# Designing a minibinder for a flavodoxin-like protein

The target is a flavodoxin-like domain-containing protein from Thermotogota, possibly shown here as a single domain.

Target sequence: MKTCILYAGKYGTTEHIAKMIQSKLGNDAVLINLTDQKKPDISAAERVVIGSGVYMGKARKEVRHFCKTRASELSSKRTALYLCCMENVEAEVEKYFQKAFPEAVLSKAIVHRRFPGALVRSQKEGWMTRAMFERMRQTNAERKEPVEQWVAAFVETITR

Starting minibinder: MINFQKYVRKVLIMAVTYMPPGEVEELAKEFLKFDLNRPTIEFLESLKKVMEKILSEVKLDEEDQELFQDVYEEFKQDLEKFKKSQ

Predicted starting complex, target first:
């Protein structure tokens, strides 16, 4: 099944997840960074995966704009959605999905799933700044499985 | 219960991105003094002032200015709810 994996992110995590999904789907899956290609041709794709990082509480504007302007085209395809975010409270994550994706896209998606986000950290910051970011870093009641298992479950769902 | 840790995180991200490291270090030092699970109104008012400084004195790019303005408005609403619950 021809698949387009469309993504945008700020810190590399969204791209990493996209590459893992592509690896599990095989050669029929193409990666498209919406920051680089704002108007991709998806006419040949039967399945579309759309992923975004969340920054300051919002998905990337490139993803939001693409989904808004291409919603009708997406409605004829098997669509799956993901967000990479630090937020792990289910009700708050659902608000992120509702803000990121038009209702027509979100309601018709095969699946939408949160993956963990990355907390920005630089080795160049002072000790107090690094200590504060470490204090903010928390592994809440997350699944203990490696992120690879999260991706495997997502791919299994979209390939049924 | 209102979770204020998300606002501290977002302020630190803006500070690291746009402010000199010495200023960020002083901000982090102040934040380390507080229990983020049980914030005081005093702390939250100081956090509000930091947000206001970032929005007015720091040259944010257009996207960050818009996004962080929304963060600030959400914070003010949560702060007012918190004050009323005290």
């Amino acid at each position: 099944m021809k698949t387009c994996i469309l993504y945008a992110g700020k810190y590399g995590t969204t791209e990493h997840i996209a590459k893992m999904i592509q690896s599990k789907l095989g050669n029929d899956a193409v990666l498209i960074n919406l920051t680089d290609q704002k108007k991709p041709d998806i006419s040949a794709a039967e399945r579309v995966v759309i992923g975004s990082g969340v920054y300051m509480g919002k998905a990337r504007k490139e993803v939001r704009h693409f989904c808004k302007t291409r919603a009708s085209e997406l409605s004829s395809k098997r669509t799956a959605l993901y967000l990479c975010c630090m937020e792990n409270v289910e009700a708050e994550v659902e608000k992120y999905f509702q803000k990121a994706f038009p209702e027509a896209v979100l309601s018709k998606a095969i699946v939408h799933r949160r993956f963990p986000g990355a907390l920005v950290r630089s080795q160049k910051e002072g000790w107090m700044t690094r200590a504060m970011f470490e204090r903010m870093r928390q592994t809440n009641a997350e699944r203990k499985e490696p992120v690879e298992q999260w991706v495997a479950a997502f791919v299994e769902t979209i390939t049924r | 219960m209102i979770n204020f840790q998300k606002y501290v995180r977002k302020v630190l991200i803006m500070a690291v991105t746009y402010m000199p490291p010495g200023e960020v270090e002083e901000l982090a030092k102040e934040f380390l003094k507080f229990d983020l699970n049980r914030p005081t109104i005093e702390f939250l008012e100081s956090l509000k002032k930091v947000m206001e400084k970032i929005l007015s004195e720091v040259k944010l790019d257009e996207e960050d200015q818009e996004l962080f303005q929304d963060v600030y408005e959400e914070f003010k609403q949560d702060l007012e709810k918190f004050k009323k619950s005290q």

All structures and binding effects described here are computed, not measured.

## Around the target's Met56 and Arg135

The first variant carries K10R, in helix 1 of the binder, and is predicted to bind better. Lys10 packs against the target's Met56; Arg10 keeps that contact and adds a hydrogen bond to the target's Tyr96. Arginine's broad guanidinium group probably reaches a partner that lysine misses. This variant becomes the parent sequence, on which further substitutions are made.

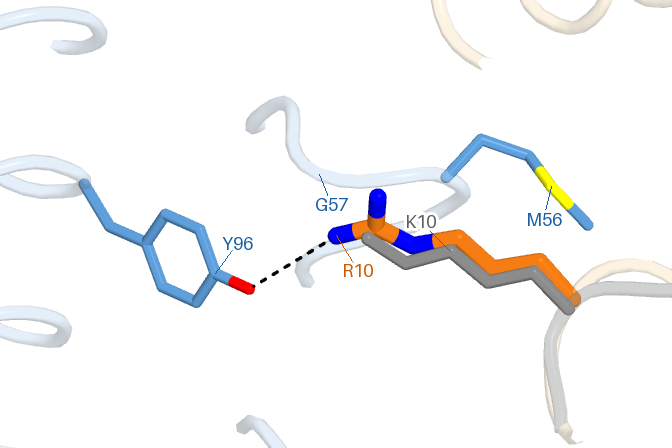
K10R beside the target's Met56, Gly57 and Tyr96, with the old side chain in gray, the new one in orange and target residues in blue. The close-ups each come from a single predicted structure, whose polar contacts are dashed; the description keeps to bonds found in a majority of the models.

With L36N and E63G, predicted affinity is much lower. The binder's loop residue Leu36 lies against the target's Met132 and Arg135, while Glu63, in helix 4, forms a salt bridge with the target's Arg60. Neither replacement holds a steady contact, and new polar contacts near the binder's N-terminus do not compensate. Either loss could be responsible, and the parent sequence is retained.

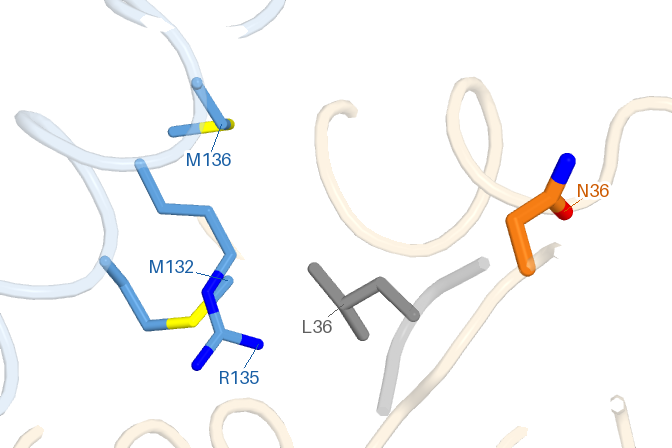
L36N with the target's Met132, Arg135 and Met136.

Together, R9G, M14A, E25K and D64S are predicted to destabilize the complex severely, leaving no reliable binding mode. In the parent sequence, Arg9 and Met14 touch the target's Met86 and Met56, respectively, and Asp64 hydrogen-bonds to its Tyr55. Glu25, in helix 2, accepts hydrogen bonds from the backbone of target residues Trp127 to Thr129, something a lysine side chain cannot do. With so much changed, no single cause can be assigned.

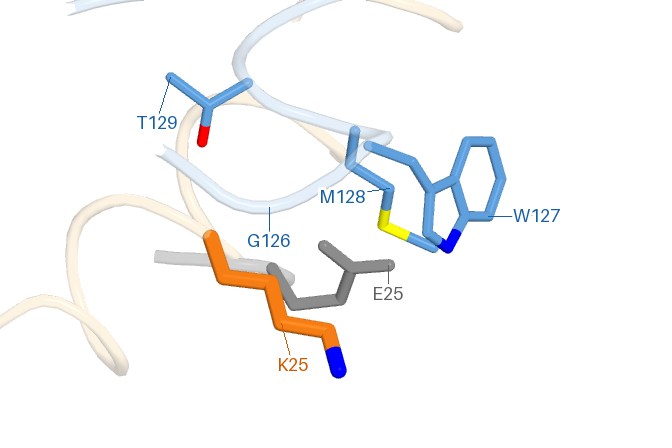
E25K with the target's Gly126, Trp127, Met128 and Thr129.

A variant combining R10K and F68K is predicted to bind far worse and cannot be placed on the target with confidence. Lysine was compatible with a defined complex at position 10 of the starting design, which points to F68K. Phe68, in helix 4, only grazes the target's Met56, so a charge there may disrupt the binder's own packing.

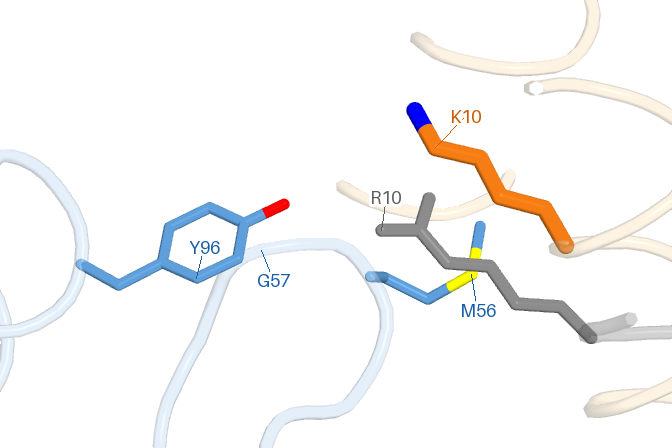
R10K with the target's Met56, Gly57 and Tyr96.

R10H alone lowers predicted affinity. His10 still lies against the target's Met56 but loses the hydrogen bond to Tyr96, presumably because it is too short. The binder's Ile13 also leaves Met56, and its Asp70 loses a salt bridge to the target's Lys58. Arg10 stays.

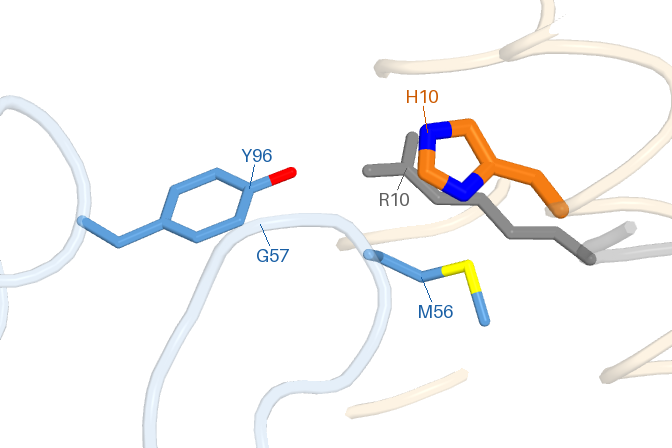
R10H with the target's Met56, Gly57 and Tyr96.

For Q5E, F34L, E63K and D64N together, predicted affinity is far lower, and no dependable arrangement of the two proteins emerges. In the parent sequence, Gln5 rests on the target's Thr139, the backbone of Phe34 hydrogen-bonds to its Arg135, and Glu63 and Asp64 engage its Arg60 and Tyr55. Putting lysine opposite Arg60 could turn attraction into repulsion, although the other substitutions may matter as much.

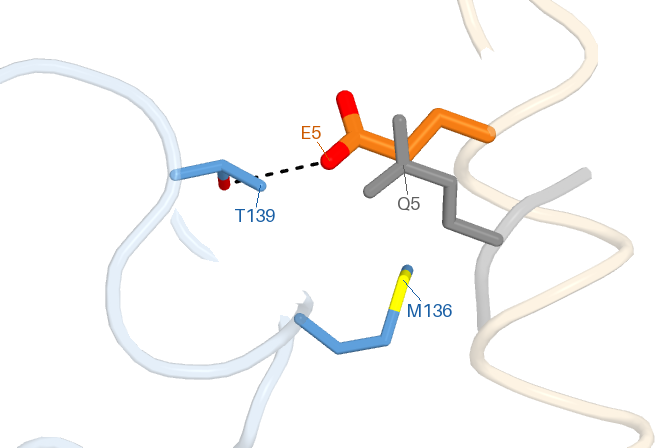
Q5E with the target's Met136 and Thr139.

## The target helix that begins at Trp127

The combination V16K, T17E, E25D and L32M is predicted to stabilize the complex. In helix 1, Val16 offers only packing, against the target's Glu125 and Phe133, whereas Lys16 forms a salt bridge with Glu125 and a hydrogen bond to the Val120 backbone. Glu17 hydrogen-bonds to the target's Tyr11, where Thr17 had no lasting contact.

In helix 2, Asp25 keeps the hydrogen bonds to the target's Met128 and Thr129. Backbone NH groups at the start of a helix lack their usual partners, making this a natural site for a carboxylate. Met32 lies along the target's Ala131, Met132 and Arg135. The salt bridge from the binder's Glu63 to Arg60 is lost, so it appears dispensable here. This variant cannot apportion the gain, and all four substitutions enter the parent sequence.

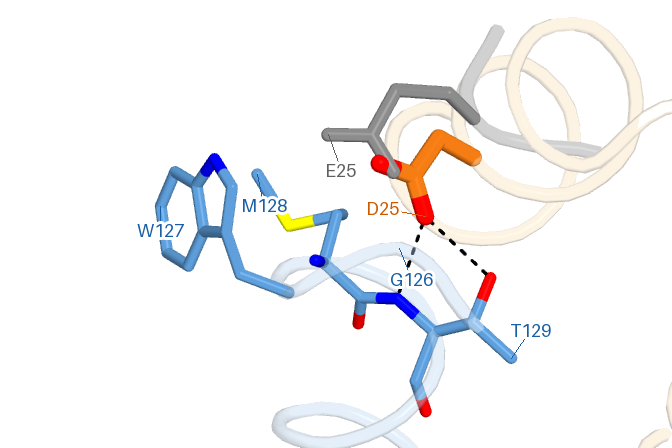
E25D with the target's Gly126, Trp127, Met128 and Thr129.

L12E with V24K is predicted to bind worse. The binder's Leu12 sits on the target's Met132 and Phe133, and Val24 on its Thr129. In the variant the binder shifts: Glu12 hydrogen-bonds to the start of the target helix, Lys24 lies against Trp127, and the binder's Lys6 and Arg9 lose salt bridges to the target's Glu92 and Glu87. A plausible reading is that charged side chains fit the original nonpolar contacts poorly.

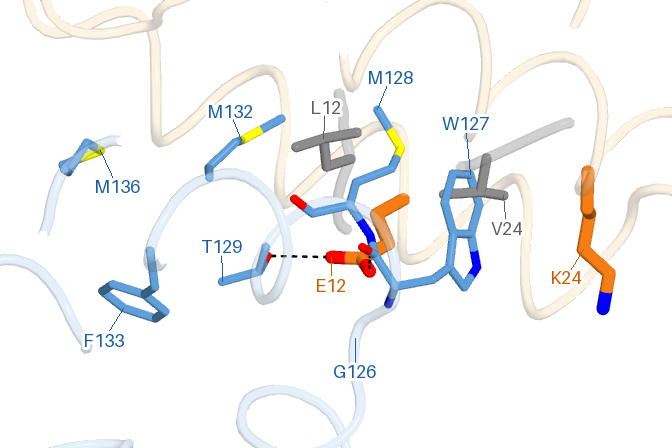
L12E and V24K with the target's Gly126 to Thr129, Met132, Phe133 and Met136.

Introducing V8Q, E17D, F31W and M32L is predicted to destabilize the complex. Gln8 makes fuller contact with the target's Met132 and Met136 than Val8 did, but the shorter Asp17 loses the hydrogen bond to its Tyr11. Trp31, despite its size, scarcely reaches the target's Met132, on which Phe31 packed, and Leu32 gives up packing on Ala131 and Arg135. These losses may add up, and none of the substitutions is kept.

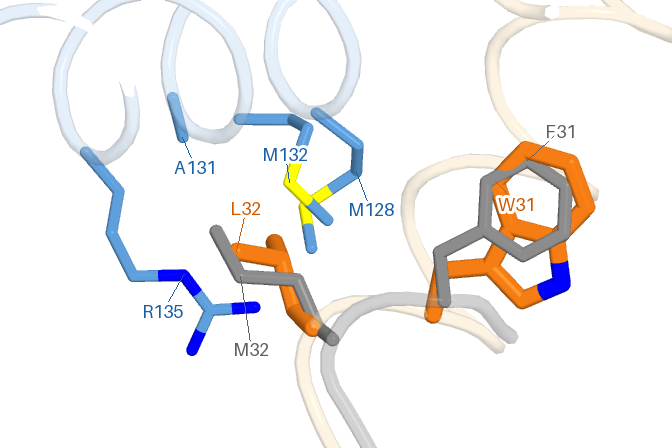
M32L and F31W with the target's Met128, Ala131, Met132 and Arg135.

## The target's Glu87, Glu92 and Thr129

With N3Y and L79F, predicted affinity is higher. Asn3, in the binder's N-terminal loop, only brushes the target's Glu87. Tyr3 packs against Glu87, Val89 and Glu92 and hydrogen-bonds to Glu87 and Asn140: a ring with a polar tip suits this mixed surface. Position 79, in helix 4, has no steady target contact with either side chain. Tyr3 is the more visible explanation, but Phe79 could act through the binder's fold, and both join the parent sequence.

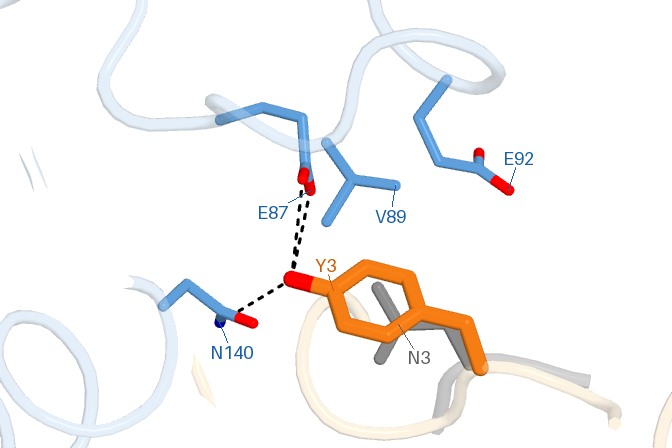
N3Y with the target's Glu87, Val89, Glu92 and Asn140.

The V24A variant is predicted to bind worse. Alanine removes the valine's packing against the target's Thr129, and a hydrogen bond from the binder's backbone to that threonine appears instead. Nonpolar bulk seems to be worth more here, so Val24 remains.

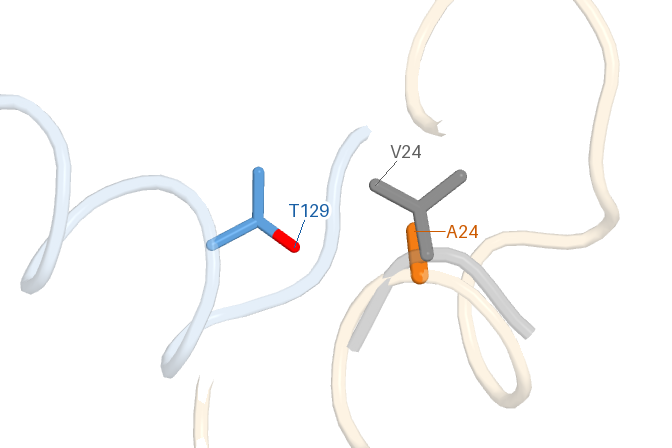
V24A with the target's Thr129.

Pairing A28T with D64Q is predicted to destabilize the complex strongly. Thr28 keeps alanine's contacts with the target's Met128 and Thr129, reaches Met132 and adds a hydrogen bond to Thr129. Gln64 still hydrogen-bonds to the target's Tyr55 but no longer packs on it, and the binder's Phe31 loses contact with Met132. Crowding at position 28 is possible, though the contacts do not readily explain so large a penalty.

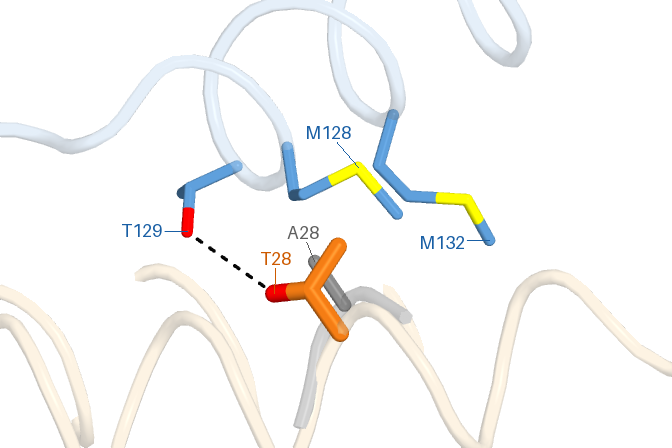
A28T with the target's Met128, Thr129 and Met132.

K6E, a charge reversal in helix 1, gives a lower predicted affinity. Lys6 forms a salt bridge with the target's Glu92, despite lying near its Lys95. Glu6 loses that bridge and sits close to the target's Glu87, while the binder's Tyr3 loses its contacts with both glutamates. This acidic patch appears to favor a positive partner.

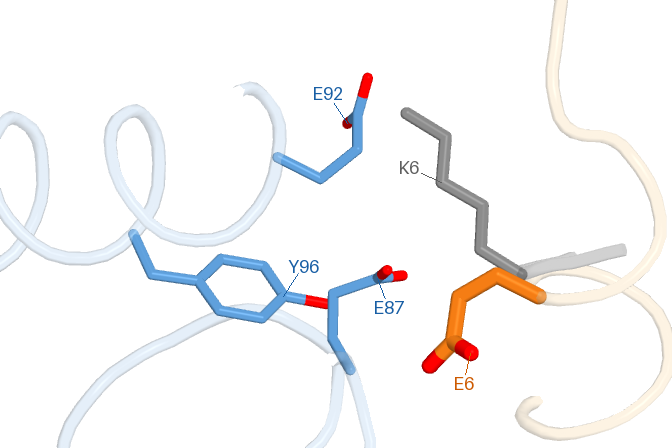
K6E with the target's Glu87, Glu92 and Tyr96.

D25E restores the original side chain and is predicted to bind worse. Glu25 makes the same contacts as Asp25 and even adds a hydrogen bond to the backbone of the target's Trp127, so contacts alone do not explain the result. The shorter aspartate may sacrifice less flexibility on binding. This variant isolates a preference for Asp25, which is kept.

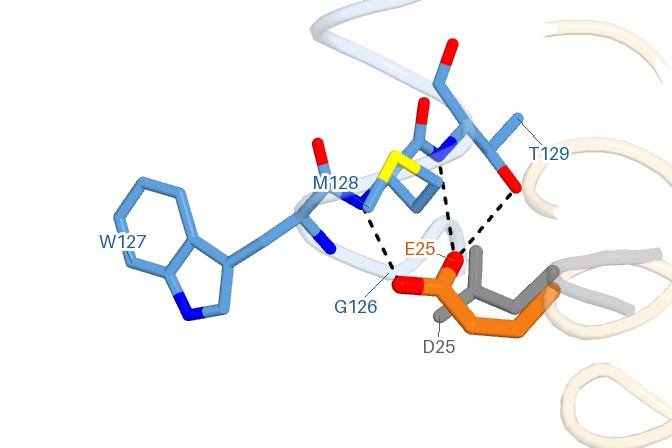
D25E with the target's Gly126, Trp127, Met128 and Thr129.

## The target's Met56 loop and Met128 helix

Substituting D70Y in helix 4 is predicted to destabilize the complex. Asp70 forms a salt bridge with the target's Lys58, whereas Tyr70 merely packs against it. The charge pair is apparently more useful than an aromatic surface.

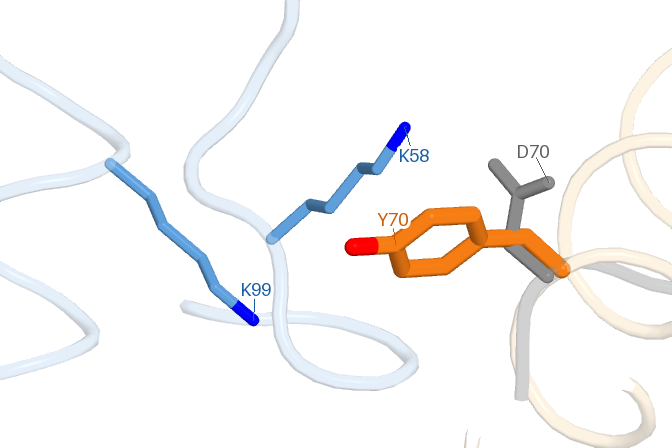
D70Y with the target's Lys58 and Lys99.

R10E together with F68R makes predicted affinity much lower, and the binder has no well-defined placement. Both original residues pack on the target's Met56 in the parent sequence. Glu10 removes the arginine that hydrogen-bonds to the target's Tyr96, and Arg68, like Lys68 earlier, puts a charge in place of a nonpolar ring. Either could contribute.

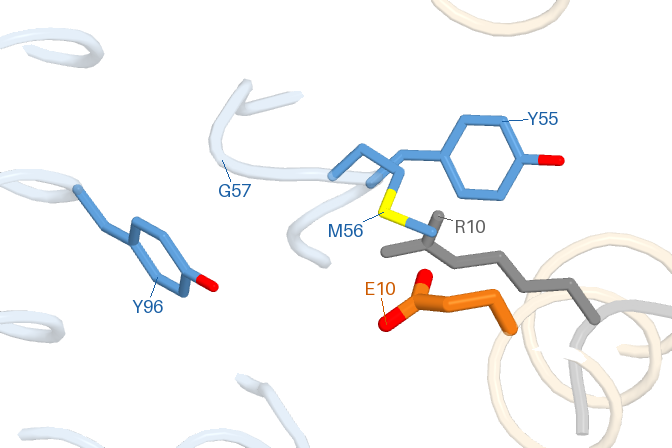
R10E with the target's Tyr55, Met56, Gly57 and Tyr96.

The variant with K16V and D25Q is predicted to bind much worse. Val16 still touches the target's Glu125 but forfeits the salt bridge and the hydrogen bond to Val120. Neutral Gln25 keeps its hydrogen bonds to the target's Thr129 but loses the one to the Met128 backbone. New salt bridges from the binder's Glu17 to the target's Lys10 and Arg121 do not make up the difference. The charges at positions 16 and 25 probably matter, though their effects are not separated.

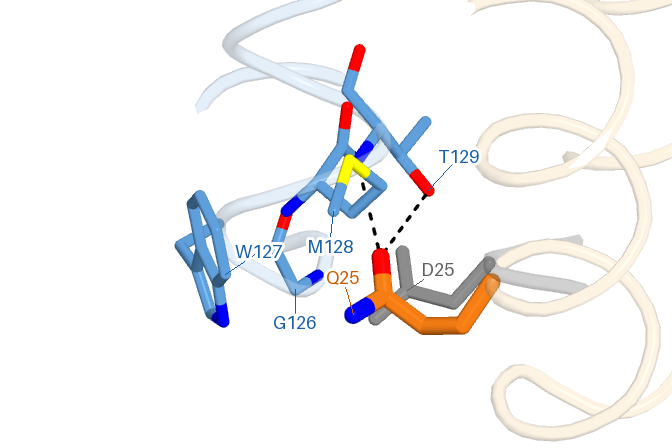
D25Q with the target's Gly126, Trp127, Met128 and Thr129.

Combining R10Q, A28L, M32Q and D35G is predicted to destabilize the complex markedly. Gln10 stays on the target's Met56 without bonding to Tyr96. The larger Leu28 trades contact with the target's Thr129 for Met132, and polar Gln32 only skims Arg135, abandoning the methionine's packing. Position 35, in a binder loop, has no lasting target contact before or after. The cost may be shared among several sites, and the parent sequence stands.

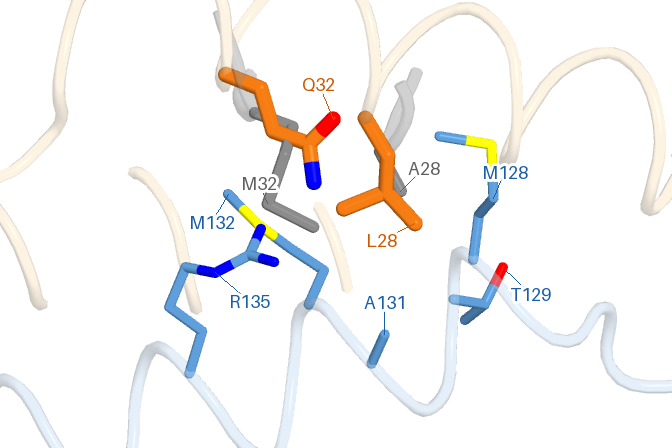
M32Q and A28L with the target's Met128, Thr129, Ala131, Met132 and Arg135.

## The whole interface

The best design carries N3Y, K10R, V16K, T17E, E25D, L32M and L79F. It is predicted to bind far better than the starting design, and its interface is modelled with confidence.

Final sequence: MIYFQKYVRRVLIMAKEYMPPGEVDELAKEFMKFDLNRPTIEFLESLKKVMEKILSEVKLDEEDQELFQDVYEEFKQDFEKFKKSQ

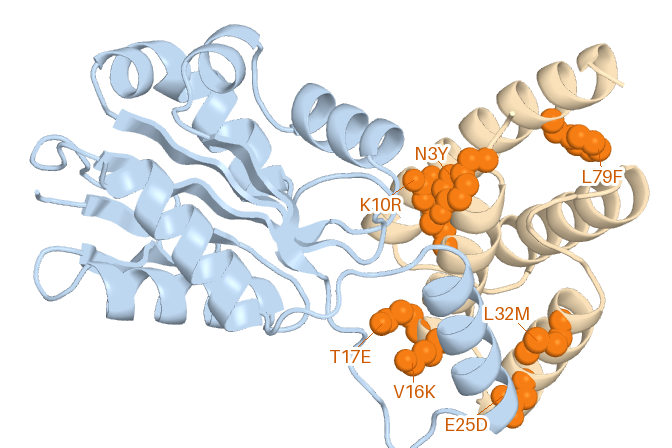
The final complex, with the target in pale blue, the binder in pale orange and side chains that differ from the start as orange spheres.

The predictions favor nonpolar cover for the target's methionines. Binder residues Ile13, Met14, Leu67, Phe68 and Val71 surround Met56, while Leu12, Phe31, Met32 and Leu36 gather on Met132. Nearby, Val24 and the small Ala28 fit against the target's Thr129.

Around these patches, the predictions favor polar side chains of the right length and charge. Single substitutions support Arg10 facing the target's Tyr96, Lys6 facing Glu92, Asp70 facing Lys58 and Asp25 at the start of the Trp127 helix. Evidence from combined substitutions also favors the binder's Tyr3 near the target's Glu87, Lys16 at Glu125, Glu17 at Tyr11 and Asp64 at Tyr55.

They argue against trimming Val24, placing an acid at position 6 or removing the one at position 70. Less directly, they discourage charged or polar replacements at binder positions 12, 32, 36 and 68, and extra bulk at position 28. An added hydrogen bond is not enough by itself to raise predicted affinity.